Biochemist: The target is a tetratricopeptide repeat protein from Flavobacteriaceae: MKTKLTILFFALSSTLMVAQKKLADKFFENYAYIKATELYQEAVKKGDSSEHVLTRLGDCYYNNSKSKEAALWYGKAVNKYKNVNPEYLFKYIQTLRSLGNYEEADKWLAKF

The starting minibinder is: MSREEKDRRMAELIVALMRKVIRKLRRLKREGKRAGKKKGKKKRKIRRKMRILFNYLQQLYSQLREVSPSAARRFLREILRVA

The two are predicted to dock like this:
Amino acid sequence: MKTKLTILFFALSSTLMVAQKKLADKFFENYAYIKATELYQEAVKKGDSSEHVLTRLGDCYYNNSKSKEAALWYGKAVNKYKNVNPEYLFKYIQTLRSLGNYEEADKWLAKF
Amino acid sequence: MSREEKDRRMAELIVALMRKVIRKLRRLKREGKRAGKKKGKKKRKIRRKMRILFNYLQQLYSQLREVSPSAARRFLREILRVA
Repeated sequence: MKTKLTILFFALSSTLMVAQKKLADKFFENYAYIKATELYQEAVKKGDSSEHVLTRLGDCYYNNSKSKEAALWYGKAVNKYKNVNPEYLFKYIQTLRSLGNYEEADKWLAKF
Repeated sequence: MSREEKDRRMAELIVALMRKVIRKLRRLKREGKRAGKKKGKKKRKIRRKMRILFNYLQQLYSQLREVSPSAARRFLREILRVA
């Protein structure tokens, strides 16, 4: 009984996580960045540290002119994943420059 | 790094990104043509995506001009030759 309920709970939770992430992507694709942010943050809270979620959070904050937050999430992505799409390296560098962090921006630009 | 080298690397990064955006636009144009008349909702979604990417491309071009006017002129000539 207890083991079967535990297995069912994990299966249900996994299905809800996938559905939630798909919903976040739909909001993002329709430029509803505030709502997309909420859903992606819930995914992070549940342990999602994938490149997709990290870069999408960066994009959500970037498109809302929240440079400090965008730099945080883009930074997590480029430090965790070595082959992040150049688009996110470019956005990270721009965000760092807008915050006045020119030394860190130059460091990452030199790696390109 | 000298300022000139920073500008050169930044221009290279912007151009690489602009090329990716142009490839996406071309792909969407082909998808729109394949959709046919009876998929109006899909065509409208594709047109909206293309409009947004085109605006993004214009923003990138403006940034390229700021960083390297010569690289921007070269890139514009390349785009117009293909178009």

All structures and binding effects here are computed rather than measured.

What impact does the binder swap Ile14Thr have on binding strength?

Structural biologist: Predicted binding strength decreases. The swap puts a smaller, polar side chain in the binder's first helix, but neither version is placed reliably on the target, so contacts can't explain the drop. The starting design remains the running best.

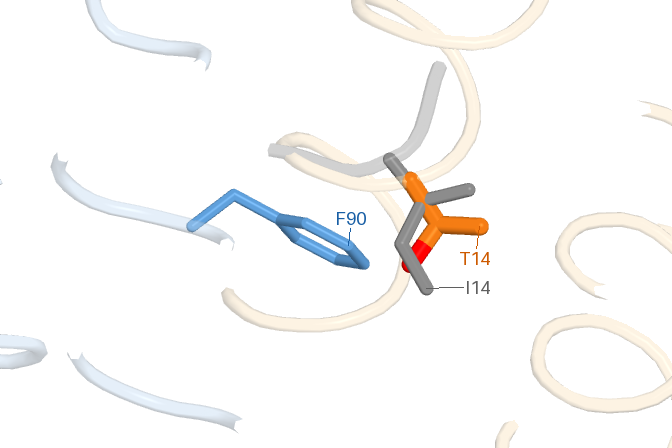
Ile14Thr is shown with target Phe90, with the old side chain in gray, the new one in orange and the target residue in blue. Each close-up shows one of several predicted models, with close polar atoms joined by dashes; some don't hold up in repeat predictions, and the text doesn't count them.

Biochemist: What would you expect Ala16Val to do, if anything?

Structural biologist: Probably strengthen binding a great deal. The binder now has a well-defined modelled position, with its Val16, in the first helix, resting against target Pro86. Valine's extra methyl groups plausibly give the proline ring a better nonpolar partner. This variant becomes the running best.

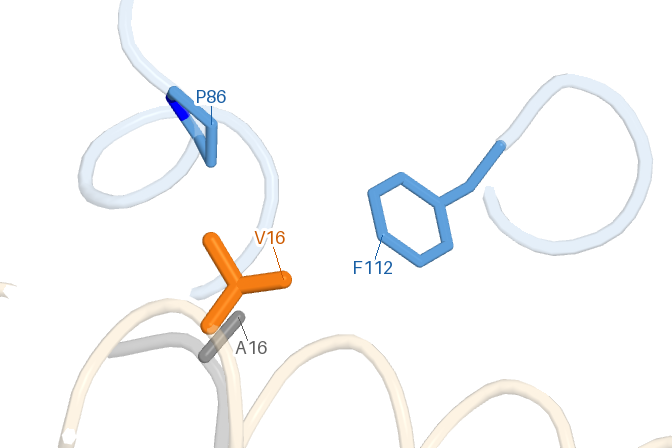
Ala16Val is shown with target Pro86 and Phe112.

Biochemist: Rate Arg9Lys together with Leu17Val: helps, hurts or neutral?

Structural biologist: Helps, by prediction. Both sit in the first helix. Binder Lys9, like the arginine, lies against target Leu109 and Ala110 and hydrogen-bonds to the Ala110 backbone. Binder Val17 keeps leucine's contacts with target Glu87 and Phe90 but leaves Pro86. Meanwhile, binder Lys20 reaches target Asn85 and Glu87, and binder Lys24 forms a salt bridge with that glutamate. The helix may settle better, though neither swap can be credited alone. Both carry forward.

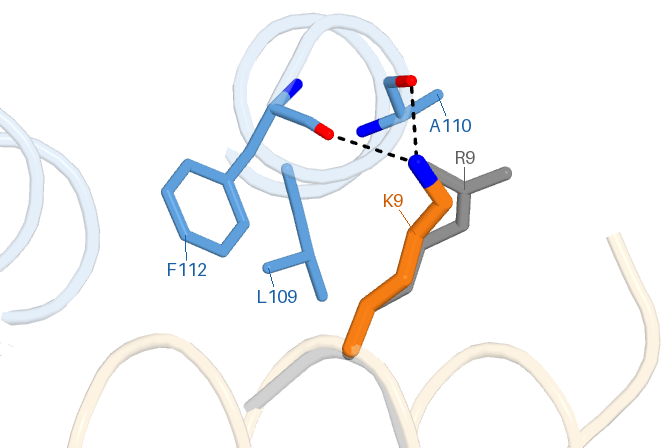
Arg9Lys is shown with target Leu109, Ala110 and Phe112.

Biochemist: Does Gln63Thr reduce affinity for the target?

Structural biologist: No, predicted affinity stays about the same. Gln63, in the binder's second helix, hydrogen-bonds to target Gln94, which the shorter threonine only grazes. That bond seems to contribute little. The running best keeps glutamine.

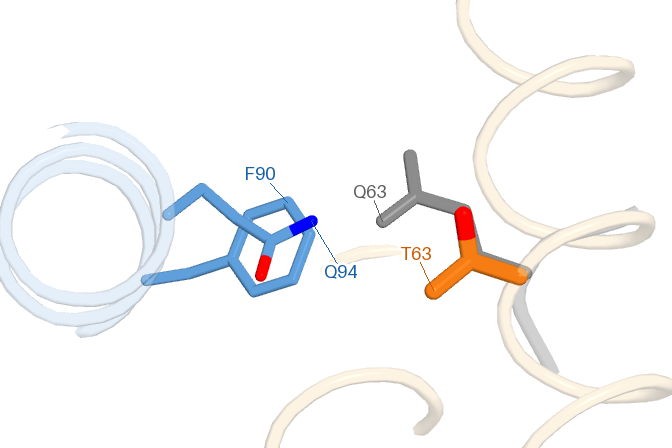
Gln63Thr is shown with target Phe90 and Gln94.

Biochemist: What is the impact of Lys6Tyr combined with Leu13Phe?

Structural biologist: Computed binding strength falls sharply. In the binder's first helix, Tyr6 trades lysine's salt bridge with target Asp106 for contact with target Arg97 and Leu109. Binder Phe13 retains leucine's target partners, Pro86, Phe90 and Phe112, and adds Leu89, Ile93 and Leu109. Binder Val16 also gains target Phe112, while binder Lys20 loses target Asn85. The bulky rings may disturb how the helix sits despite the added contacts, but their effects can't be separated. Neither is kept.

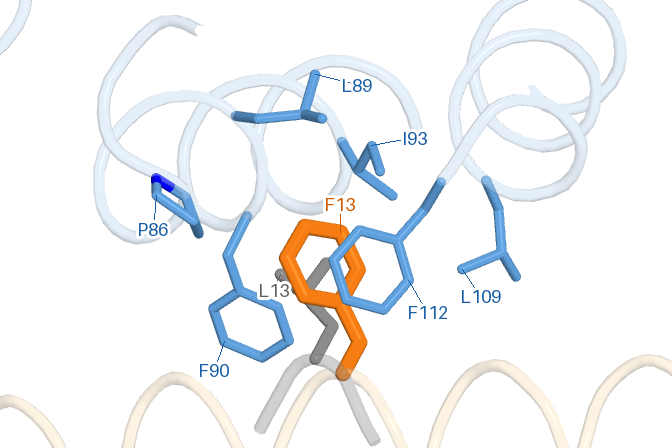
Leu13Phe is shown with target Pro86, Leu89, Phe90, Ile93, Leu109 and Phe112.

Biochemist: What do you expect from Arg48Tyr?

Structural biologist: Probably no real change. In the model, either side chain lies against target Tyr31 from the binder's second helix. Both offer a flat group to an aromatic ring, which may make them interchangeable here. Arginine stays.

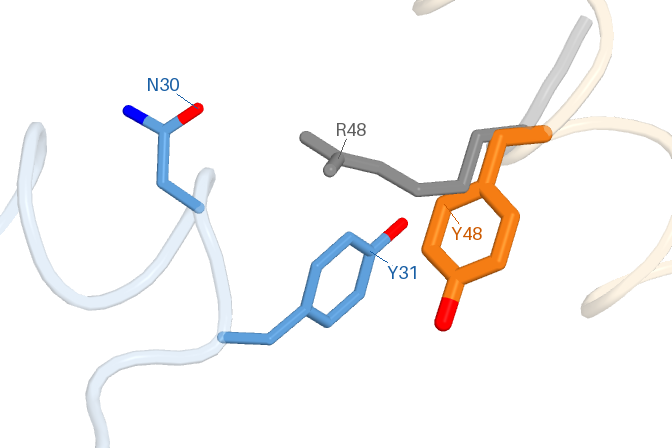
Arg48Tyr is shown with target Asn30 and Tyr31.

Biochemist: Is Lys6Ile helpful, harmful or neutral?

Structural biologist: Neutral, as modelled. The salt bridge to target Asp106 disappears, and isoleucine only brushes target Arg97, Asp106 and Leu109. Losing that bridge is therefore unlikely to explain the earlier double swap's large drop, although tyrosine could have done harm of its own. The running best keeps Lys6.

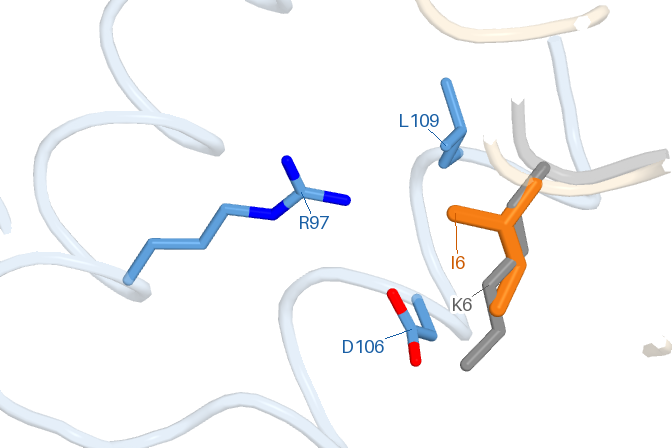
Lys6Ile is shown with target Arg97, Asp106 and Leu109.

Biochemist: Does Ile52Val with Gln63Ala reduce affinity?

Structural biologist: No, computed affinity is essentially unchanged. In the binder's second helix, the smaller Val52 still meets target Tyr31, whereas Ala63 gives up the hydrogen bond to target Gln94 and finds no lasting partner. That bond again looks dispensable. Neither swap is adopted.

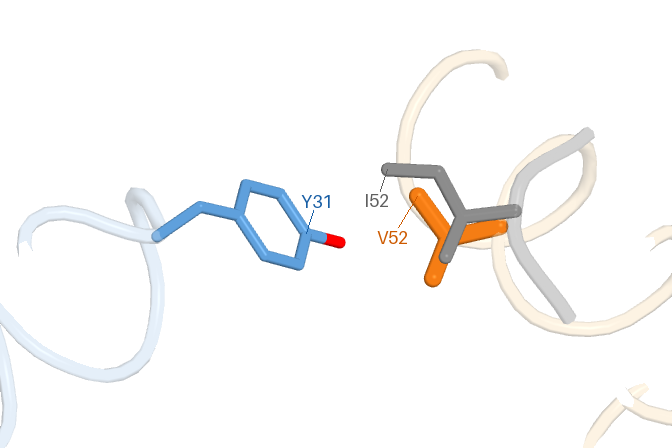
Ile52Val is shown with target Tyr31.

Biochemist: How does Leu13Met affect binding strength?

Structural biologist: It decreases in the prediction. Methionine keeps target Phe90 and Phe112 and reaches Leu89 and Ile93, but loses Pro86. Binder Lys20 also comes away from target Pro86 and Glu87. Compact, branched leucine may seat the helix better on this nonpolar patch than a longer side chain does, which would also fit the variant containing phenylalanine. Leucine stays.

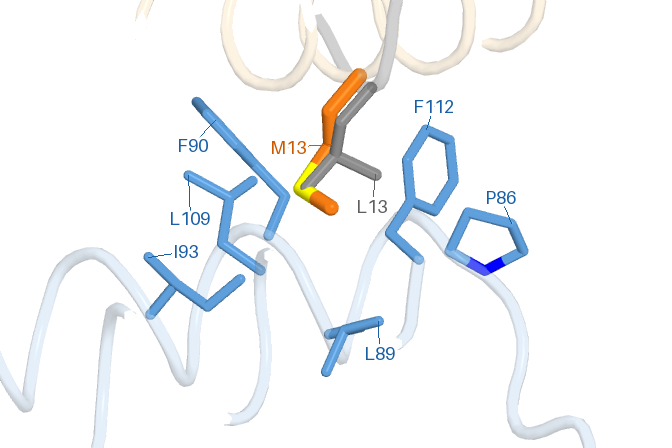
Leu13Met is shown with target Pro86, Leu89, Phe90, Ile93, Leu109 and Phe112.

Biochemist: What would Lys45Pro do to binding, if anything?

Structural biologist: Probably nothing, according to the model. Lys45, in the binder's second helix, only skims target Asn30, and proline makes no consistent contact, so there seems little to lose. Proline can disrupt a helix, but no clear penalty appears here. The running best is unchanged.

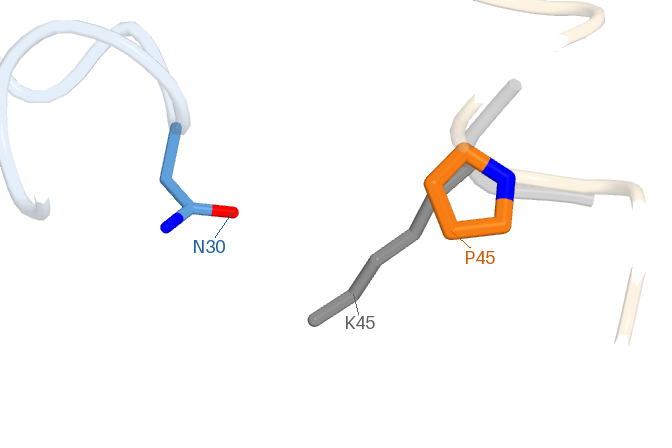
Lys45Pro is shown with target Asn30.

Biochemist: How do you rate Lys9Glu?

Structural biologist: It hurts predicted binding badly. Glutamate still touches target Leu109, but loses both the packing against target Ala110 and the hydrogen bond to its backbone. Lysine can donate a hydrogen bond to a backbone carbonyl, while charged glutamate cannot and may be repelled by that oxygen. This is a likely cause, though the charge reversal could act more widely. Lysine stays.

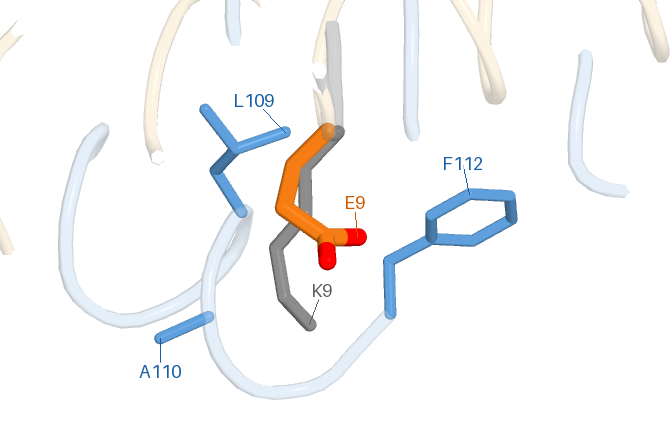
Lys9Glu is shown with target Leu109, Ala110 and Phe112.

Biochemist: Does Lys24Arg lower affinity?

Structural biologist: No, modelled affinity is about the same. Arginine preserves the salt bridge from the binder's first helix to target Glu87, as suits another positive side chain. Binder Lys20 loses its contact with that glutamate at no apparent cost. The swap isn't carried forward.

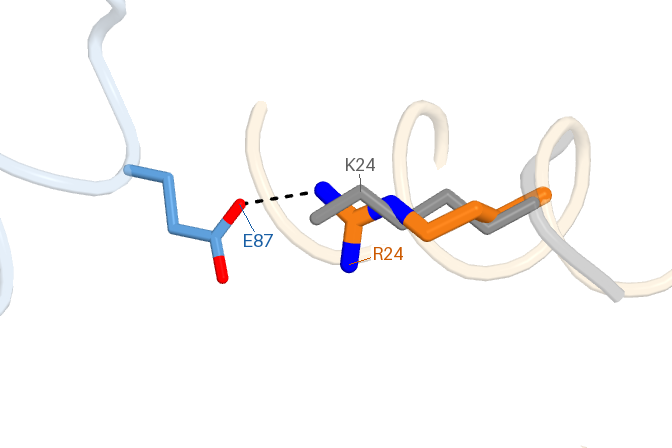
Lys24Arg is shown with target Glu87.

Biochemist: Identify the impact of Lys20His plus Val21His.

Structural biologist: Predicted binding strength is largely unaffected. In the first helix, binder Lys20 lies against target Asn85, Pro86 and Glu87, while His20 only brushes Asn85 and Glu87. Binder His21 packs against and hydrogen-bonds to target Glu87, which valine scarcely reaches, but binder Lys24 loses its salt bridge there. Gains and losses may cancel. Neither histidine is kept.

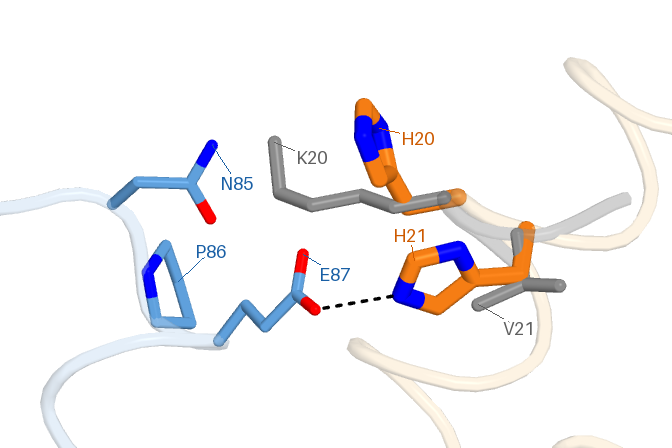
Lys20His and Val21His are shown with target Asn85, Pro86 and Glu87.

Biochemist: What is your expectation for Met10Ile?

Structural biologist: I expect weaker binding. Met10, in the binder's first helix, spans target Phe90, Arg97 and Leu109, and isoleucine retains only Leu109. Binder Lys20 also loses target Glu87, though that is tolerated with Lys24Arg. The likelier cause is that shorter, branched isoleucine lacks methionine's reach. Methionine stays.

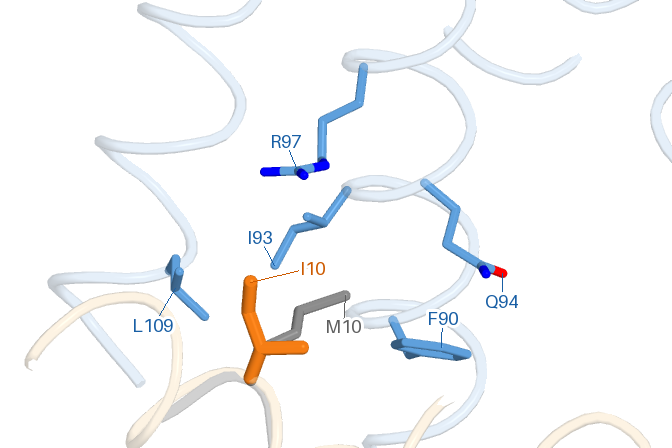
Met10Ile is shown with target Phe90, Ile93, Gln94, Arg97 and Leu109.

Biochemist: Does Lys9Asn help, hurt or make no difference?

Structural biologist: It makes little predicted difference. Asparagine gives up lysine's contacts with target Ala110, but stays against target Leu109 and hydrogen-bonds to that residue's backbone instead. Its neutral amide can act as a donor, which suggests that a positive charge isn't required here. The running best retains lysine.

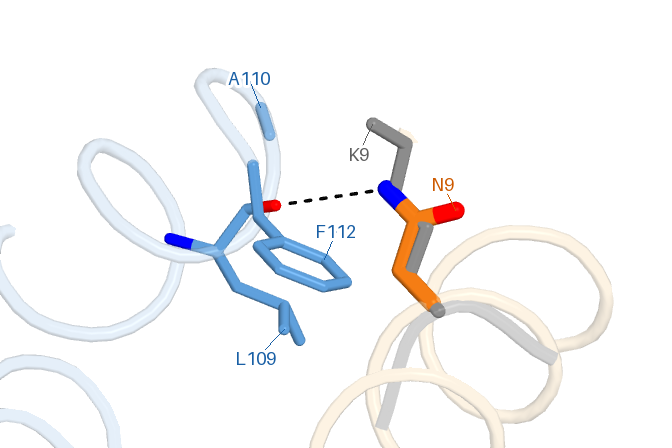
Lys9Asn is shown with target Leu109, Ala110 and Phe112.

Biochemist: Does Lys9His reduce affinity?

Structural biologist: No, computed affinity holds roughly level. Histidine lies against target Leu109 and Ala110 as lysine does, with the backbone hydrogen bond moving from Ala110 to Leu109. This supports the inference that a donor matters more than which of those residues accepts the bond. Lysine again stays.

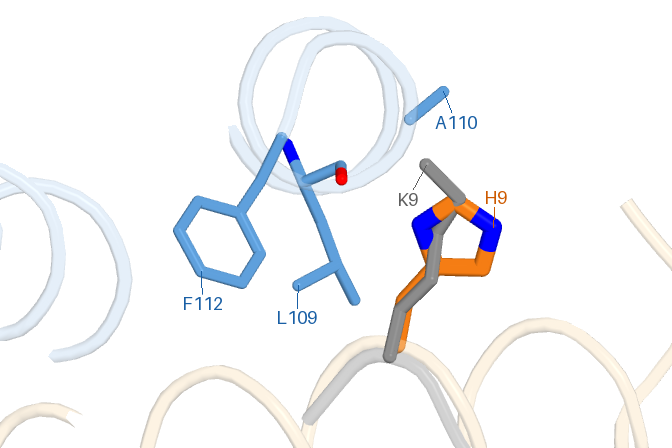
Lys9His is shown with target Leu109, Ala110 and Phe112.

Biochemist: What impact does Lys20Gln have?

Structural biologist: Predicted binding strength increases. Lysine's packing along target Asn85, Pro86 and Glu87 gives way to a hydrogen bond from binder Gln20 to target Asn85. Amides can both donate and accept, so a well-aligned pairing may be worth more than the lost packing. Histidine makes no such bond at this position in the earlier double swap. This variant becomes the running best.

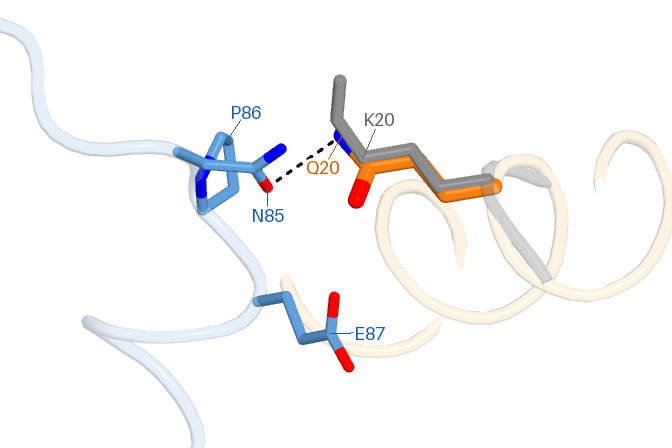
Lys20Gln is shown with target Asn85, Pro86 and Glu87.

Biochemist: What would you expect of Leu25Gly?

Structural biologist: Probably no effect on modelled binding. Neither residue at this position in the binder's first helix keeps contact with the target. Glycine generally makes helices less stable, but no clear binding cost shows here. Leucine is retained.

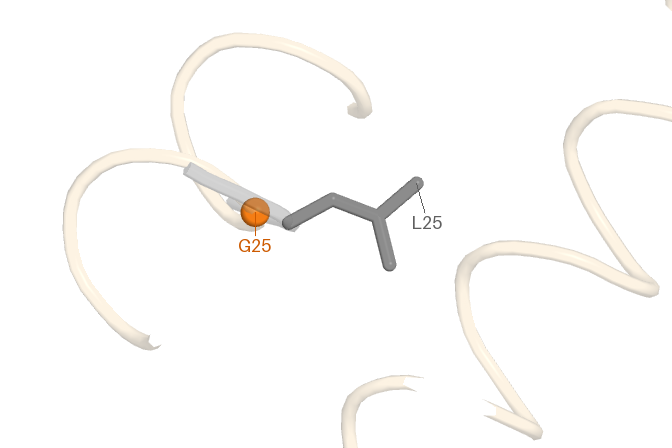
Leu25Gly is shown with no target residue near enough to draw.

Biochemist: Which design is best overall?

Structural biologist: The one carrying Arg9Lys, Ala16Val, Leu17Val and Lys20Gln. It is predicted to bind far better than the start, with a confidently modelled interface. Its sequence is: MSREEKDRKMAELIVVVMRQVIRKLRRLKREGKRAGKKKGKKKRKIRRKMRILFNYLQQLYSQLREVSPSAARRFLREILRVA

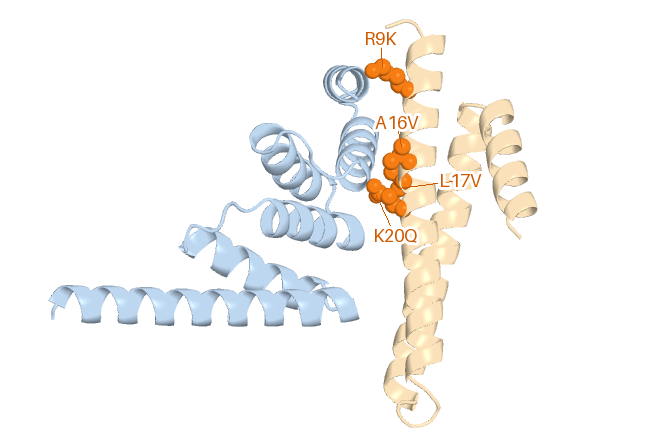
The whole complex shows the target in pale blue and the binder in pale orange, with side chains that differ from the start as orange spheres.

Biochemist: What does this target want from a binder?

Structural biologist: The predictions favor a first helix with a well-fitted nonpolar face over target Pro86, Phe90, Leu109 and Phe112. On the binder, that means valine rather than alanine at position 16, the clearest gain, with long, flexible Met10 and compact Leu13. Binder Ile14 and Val17 complete that face against target Phe90, which may explain why threonine fares worse at position 14.

On either side, they favor hydrogen bonds: a donor at binder position 9, such as lysine, asparagine or histidine, for the target backbone at Leu109 or Ala110, and binder Gln20 for target Asn85.

Other contacts look more forgiving. Binder position 24 can pair with target Glu87 through lysine or arginine, and the bonds made by binder Lys6 and Gln63 seem optional. The binder's second helix sets Arg48, Lys49 and Ile52 against target Tyr31, and its Leu60 against target Phe90. It tolerates the swaps tried, though positions 49 and 60 are untested.

In the binder, the predictions argue against glutamate at position 9, isoleucine at 10, methionine at 13, threonine at 14, and tyrosine at 6 combined with phenylalanine at 13. They appear to favor side chains that fit this surface over those that simply touch more of it.